Student: This site on a Terrabacteria sorbitol dehydrogenase mixes greasy helical surfaces with polar loops and charges of both signs. How does a 91-residue minibinder cover the nonpolar parts while satisfying the polar ones?

The target sequence is: MNRLAGKRALITGGTSGIGLATAQRFVAEGARVLVTGVTPASIEEARQTLGGNVPVVQADARDLEAQRALVDRVREDFGQLDVAFLNAGVSDWRPFEEHTEESYDRLFDINVKSVFFLTQALRPLLANPSSVILNSSNSAHGGYGRSNAYAATKAAVGSLMRSWNADLLTAHGIRFNAISPGPVNTPLYAKIGIEDPAQQAAVLEAVSSGIPLGRMGTPEEIAEAVVYLASDASAFTVGQDLILDGGQTIL

The starting binder is: MSERRKEFIEEIYEMLPKVKAILEEEVEHYGSEVSFEYPMLFIGVFKMLISQYNKIFEENGEEPLSDEEAELLLEVLEKKIVKHLKKLLGV

In silico complex, binder last:
């Protein structure tokens, strides 16, 4: 299906997990995609997975020069953007008393400050209409132990989303929405030597006991929601935060 | 505690270097994108192993690890794995 045919899209944090799955789905839906990654190794792996038509650019969120270079690259490659999925972020769950100023600043610098200033720099390139999808977390909506500073950063993203709609929707045709994933499965169990599907299922069941749906989500399941929000099918959806967590937050 | 219970606990602890090596490779490969949910997946593996061990011991009429013993073992393992990941990420 070509739900994103001809759309020009940026995905930050696009070399792994949700970001990579979303990049693959965007390409499959006919989008022109540019993604970012942090390390040379993950960038090269993503290039092989996504194919030669998808630029993969190094852009560490805390590196302001790299962020400016990213915006210049987007301008050069696309001229304008129809879609931005601002997915790059970091998690850090620890007891409240164990956070330091450094760990706190890292969370806020990456999850809030970088998103703010990248959005500001991208604003002149965002088409009218365009769609910006922010990556929040179900921890912004519930009270999960150890989530504290991390959850605060994701709640801040939701607040920015709402104020940016007030500032930019009418003036520039830019819609902002968010996704709030719960736990999403990563393919690490093969690396620890568990290749038997029955054993993999047993491990996943053991770590999923608090999720009403009885399992973690997949990166592909989250990517489907991002495709909807990126597409014209969601043109009437503004300022919404889709919780995608198997019922963990509200049940 | 039987000698077999001690051997099982030692085998579990002997897996830590492998877990730490995997975390080192993941941080080298993905950098700041490595999630603190990674330790939870490793804890799931340890939970599965404990469950299999206890089932075998019960079938042989031997005393399994109690729920309290298993929880303490998992807590120690989680703390060591999380501590290592924090060190690798500089947090």
């Amino acid at each position: 299906m070509n739900r994103l045919a001809g759309k020009r899209a940026l995905i930050t944090g696009g070399t792994s997990g949700i970001g990579l799955a979303t990049a693959q789905r965007f390409v499959a839906e006919g989008a022109r995609v540019l993604v970012t990654g942090v390390t040379p190794a993950s960038i090269e792996e993503a290039r092989q997975t996504l194919g030669g038509n998808v630029p993969v650019v190094q852009a560490d969120a805390r590196d302001l020069e790299a962020q400016r270079a990213l915006v210049d690259r987007v301008r050069e490659d696309f001229g304008q953007l129809d879609v931005a999925f601002l997915n790059a972020g970091v998690s850090d769950w620890r007891p409240f008393e164990e956070h330091t100023e450094e760990s706190y600043d890292r969370l806020f610098d990456i999850n809030v400050k970088s998103v703010f200033f990248l959005t500001q720099a991208l604003r002149p390139l965002l088409a009218n209409p365009s769609s910006v999808i922010l990556n929040s977390s179900n921890s912004a909506h519930g009270g999960y132990g150890r989530s504290n500073a991390y959850a605060a950063t994701k709640a801040a993203v939701g607040s920015l989303m709402r104020s940016w709609n007030a500032d930019l929707l009418t003036a520039h045709g830019i819609r902002f929405n968010a996704i709030s994933p719960g736990p999403v499965n990563t393919p690490l169990y093969a690396k620890i030597g568990i290749e038997d599907p029955a054993q993999q299922a047993a491990v996943l069941e053991a770590v999923s006991s608090g999720i009403p749906l009885g399992r973690m989500g997949t990166p592909e399941e989250i990517a489907e929601a991002v495709v909807y929000l990126a597409s014209d099918a969601s043109a009437f959806t503004v300022g919404q935060d889709l919780i995608l967590d198997g019922g963990q937050t509200i049940l | 505690m039987s000698e077999r219970r001690k051997e099982f606990i030692e085998e579990i602890y002997e897996m830590l270097p492998k877990v730490k090596a995997i975390l080192e490779e993941e941080v080298e490969h993905y950098g700041s994108e490595v999630s603190f949910e990674y330790p939870m997946l490793f804890i799931g593996v340890f939970k599965m192993l404990i469950s299999q061990y206890n089932k075998i011991f019960e079938e042989n009429g031997e005393e399994p690890l109690s729920d309290e013993e298993a929880e303490l073992l998992l807590e120690v393992l989680e703390k060591k794995i999380v501590k290592h990941l924090k060190k690798l990420l500089g947090v």

Tutor: We can compare each variant with the running best, initially the starting binder. All structures and shifts in binding here come from computation, not experiment.

Student: What does E26Y+F36Y+G44K do, across helix 1, the following loop and helix 2?

Tutor: Computed binding is about unchanged, so the start stays. Binder Y26 trades a salt bridge to target K191 for packing against L188 and K191. Y36 adds hydrogen bonds to target S91 and R94, and K44 meets target V207. Binder E25 takes over the salt bridge, so gains and losses may offset.

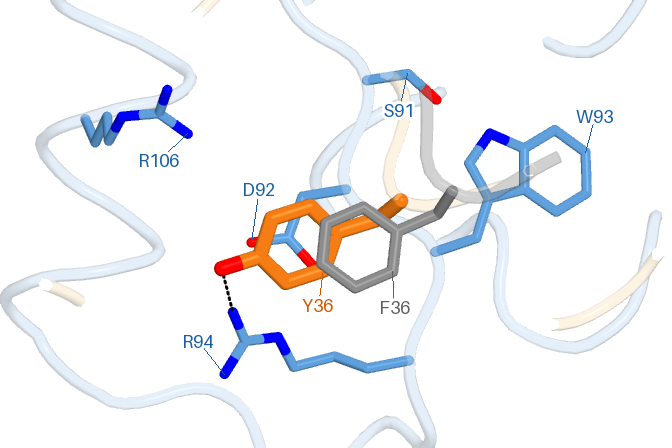
F36Y beside target S91, D92 and R94, with the old side chain gray, the new one orange and target residues blue. Dashes in these pictures mark polar contacts in a single prediction; the text goes by what most predictions agree on, which may be fewer bonds.

Student: And K18R, in helix 1?

Tutor: It comes out level in the prediction and is not kept. Lysine only grazes target I192, while arginine lies against it and hydrogen-bonds to its backbone, without evident benefit.

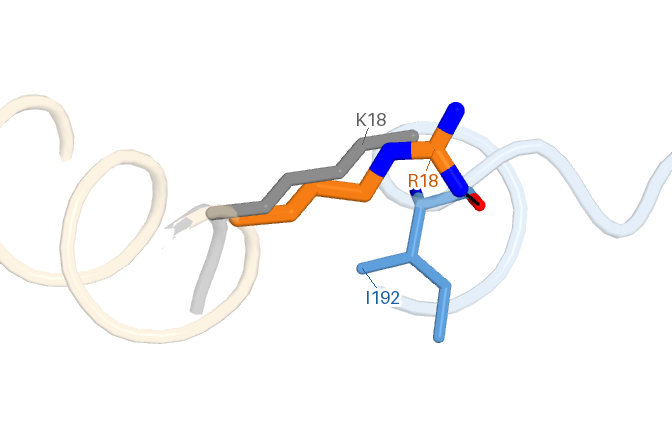
K18R beside target I192.

Student: What about L41F, in helix 2?

Tutor: It outperforms in silico and becomes the running best. Leucine contacts target L188; phenylalanine also reaches Y189, I192 and V203. The larger ring probably fills this hydrophobic patch more completely.

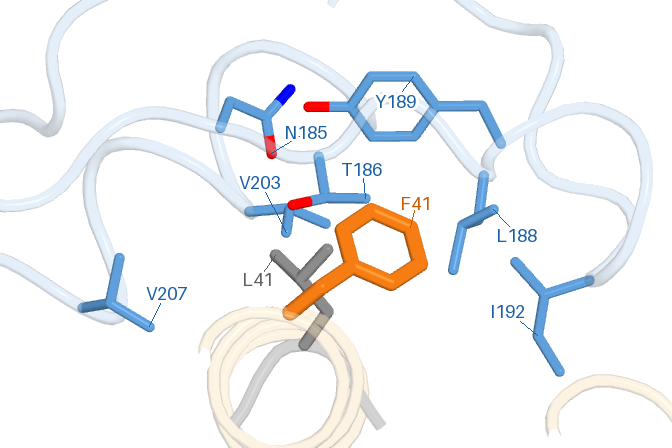
L41F among target L188, Y189, I192 and V203.

Student: How does F36Y+V45R+E78D fare, spanning the loop and helices 2 and 3?

Tutor: It falls far behind in the prediction, with no reliable bound arrangement. V45R puts a charge where valine meets target I194 and V203, and E78D shortens the side chain paired with target R146. Either could be costly, but their effects are not separated.

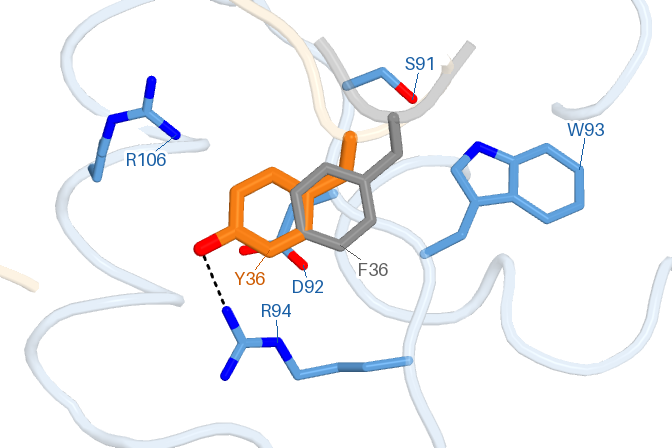
F36Y with target S91, D92 and R94.

Student: And H29K+Y38E+M40W, in helices 1 and 2?

Tutor: Computed binding goes down. Binder K29 forms a salt bridge with target E45, but position 38 loses target T186 and position 40 loses target M216. A carboxylate beside target L188 may be unfavorable, though no single edit can be blamed.

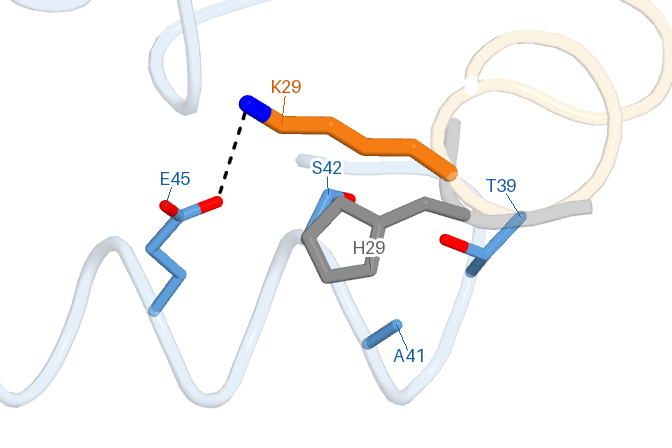
H29K near target T39, S42 and E45.

Student: What happens with Y30M, in helix 1?

Tutor: It is expected to hurt. Tyrosine touches target S16 and S42 and hydrogen-bonds to E45, whereas methionine retains only S16. A ring bearing a hydroxyl seems better suited to this polar surface.

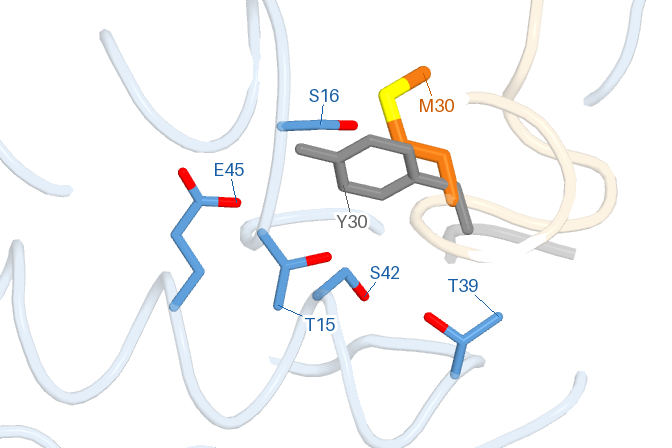
Y30M near target S16, S42 and E45.

Student: And V34F, in the loop?

Tutor: This variant underperforms in silico. Valine has no stable target contact, and F34 gains a backbone hydrogen bond to target R106. However, binder E26 loses packing against target L188 and K191, and Y30 loses its bond to target E45. The loop may rearrange at helix 1's expense.

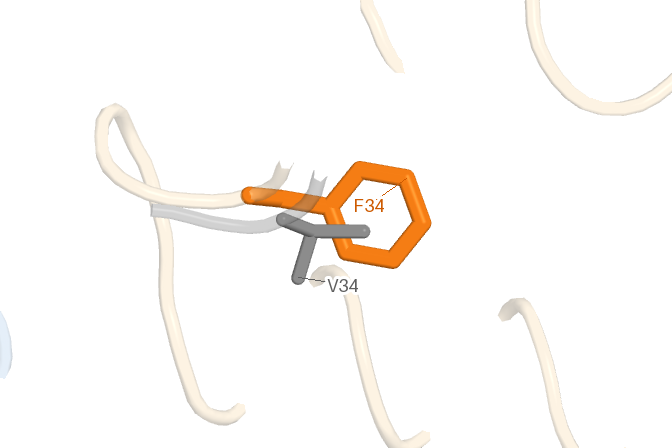
V34F, with no target residue near enough to draw.

Student: What does E28P do in helix 1?

Tutor: Computed binding drops sharply, and no dependable complex emerges. The glutamate only brushes target T39, so the likelier cause is structural: proline lacks the backbone NH that a helix uses for hydrogen bonding.

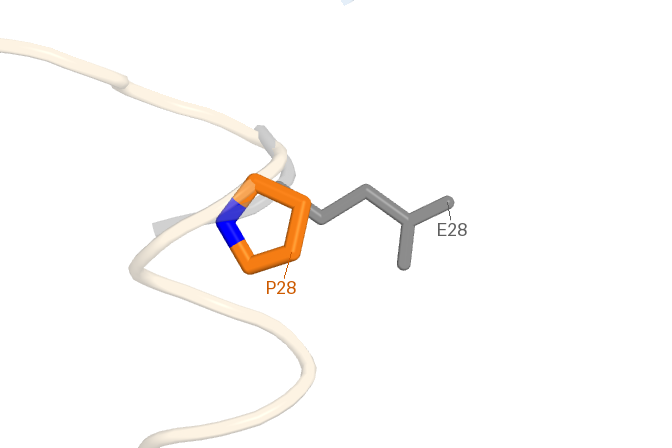
E28P, with no target residue within drawing range.

Student: What about F41W, back in helix 2?

Tutor: The prediction is roughly a tie, so the running best still carries only L41F. Tryptophan reaches target N185, T186, L204, V207 and M216 but gives up I192 and V203. The extra bulk seems tolerated without adding anything overall.

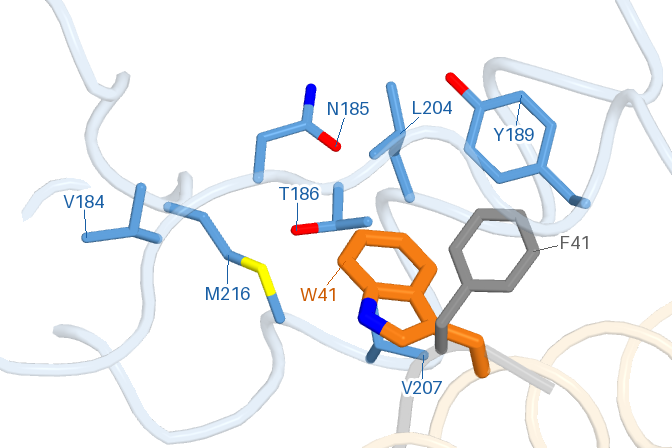
F41W among target Y189, L204, V207 and M216.

Student: And V19W+F36Y+E37D, in helix 1, the loop and helix 2?

Tutor: Together they are expected to hurt. Binder W19 settles against target I192 as binder M15 loses that contact. Y36 lacks the earlier backbone hydrogen bond to target S91, and the shorter D37 keeps only a faint touch on target V184. Any of these could contribute.

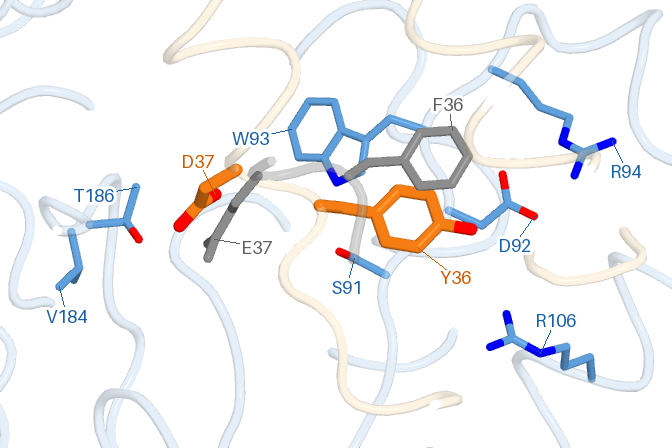
F36Y and E37D near target S91, D92, V184 and T186.

Student: How about H29K+F36M+K86R, in helix 1, the loop and helix 3?

Tutor: Computed binding goes up, and all three edits carry forward. Binder K29 turns a hydrogen bond with target E45 into a salt bridge, while M36 preserves contacts with target S91 and D92. R86 exchanges a salt bridge to target E98 for one to D92 and hydrogen-bonds to the backbone of target W93. These polar pairings plausibly help, but the credit belongs to the set.

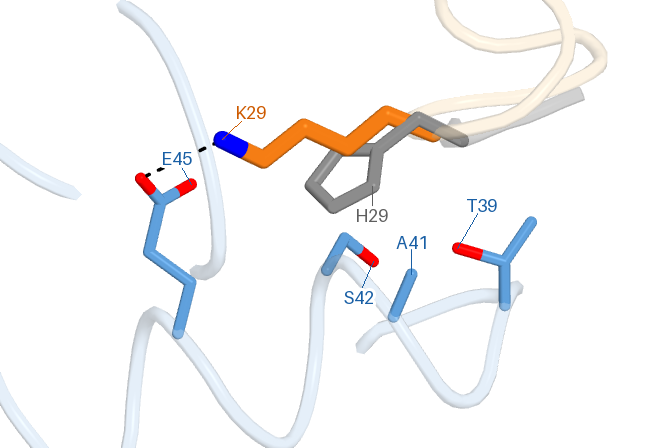
H29K beside target T39 and E45.

Student: What if R86E reverses that charge?

Tutor: It comes out behind in the prediction. Glutamate pairs with target R94, relieving a close approach of positive charges, but forfeits the bonds to target D92 and W93. Those apparently matter more.

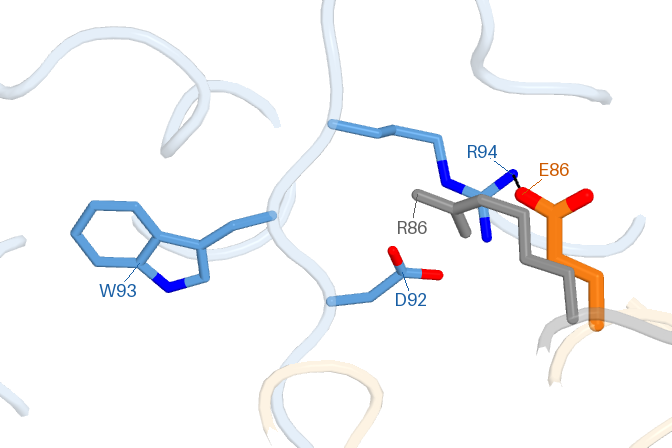
R86E near target D92, W93 and R94.

Student: And I22W, in helix 1?

Tutor: It underperforms badly in silico, and the binder cannot be placed with confidence. Isoleucine sits against target K191 and I192, where there is probably no room for an indole ring.

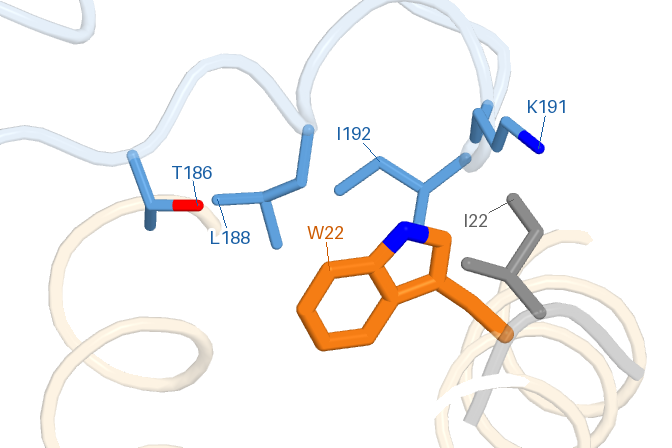
I22W with target L188, K191 and I192.

Student: What does M40H do in helix 2?

Tutor: It is expected to hurt greatly. Methionine rests against target M216, while histidine merely skims V207. Binder F41 also loses target L204, and K47 loses its hydrogen bond to target A206. A rigid, polar ring may suit this greasy spot poorly.

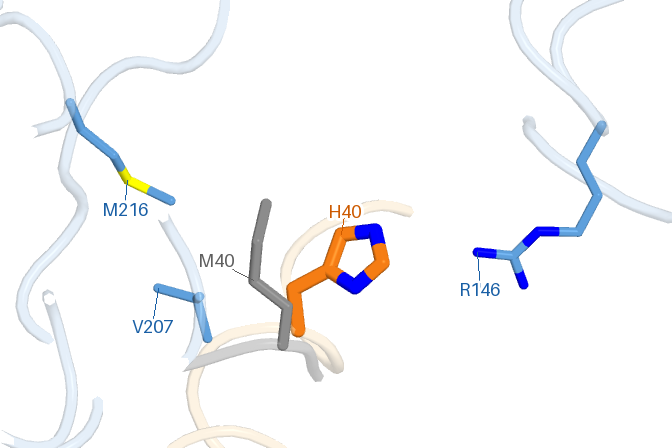
M40H near target R146, V207 and M216.

Student: And I22V, in helix 1?

Tutor: It comes out ahead in the prediction and is kept. Valine still touches target K191 but releases I192, which now meets binder V19 instead of binder M15. The smaller side chain may let the helix seat more comfortably, consistent with tryptophan's result here.

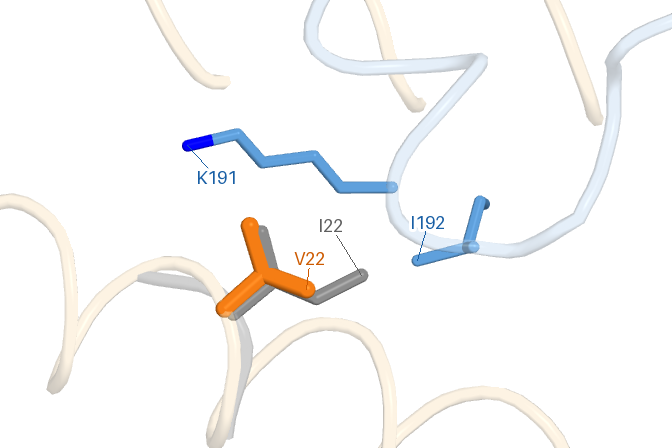
I22V beside target K191 and I192.

Student: Which design is best overall?

Tutor: I22V+H29K+F36M+L41F+K86R, which far outperforms the start in silico and has a confidently predicted interface.

Its sequence is: MSERRKEFIEEIYEMLPKVKAVLEEEVEKYGSEVSMEYPMFFIGVFKMLISQYNKIFEENGEEPLSDEEAELLLEVLEKKIVKHLRKLLGV

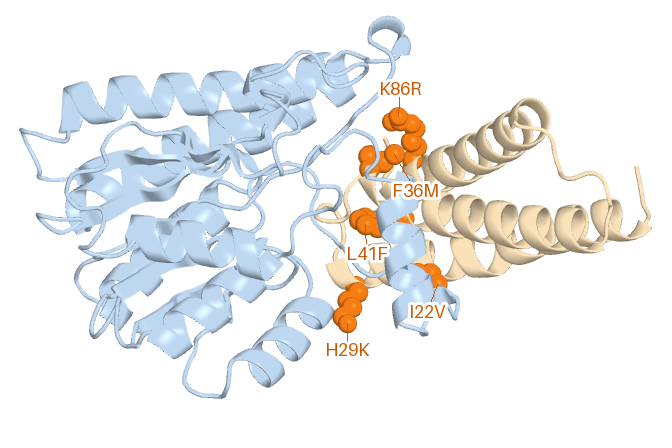
The final complex, with the target pale blue, the binder pale orange and side chains differing from the start as orange spheres.

Student: So what does this target want from a binder?

Tutor: The predictions favor a hydrophobic face on helix 2. An aromatic ring at binder position 41 covers the patch around target L188 and Y189, and phenylalanine is enough. Binder M40 meets target M216, while binder Y38, F42, V45 and M48 extend the nonpolar contact. Helix 1 does best with a compact side chain at 22.

Around that core, the favored design matches polar groups: binder K29 and Y30 with target E45, E26 with target K191, E78 with target R146, R86 with target D92 and W93, and loop residues S35 and M36 with target S91.

The predictions argue against great bulk at binder position 22, proline at 28, methionine at 30, phenylalanine at 34, histidine at 40 and a negative charge at 86. Charges at 38 or 45 are also suspect, though they appear only alongside other edits.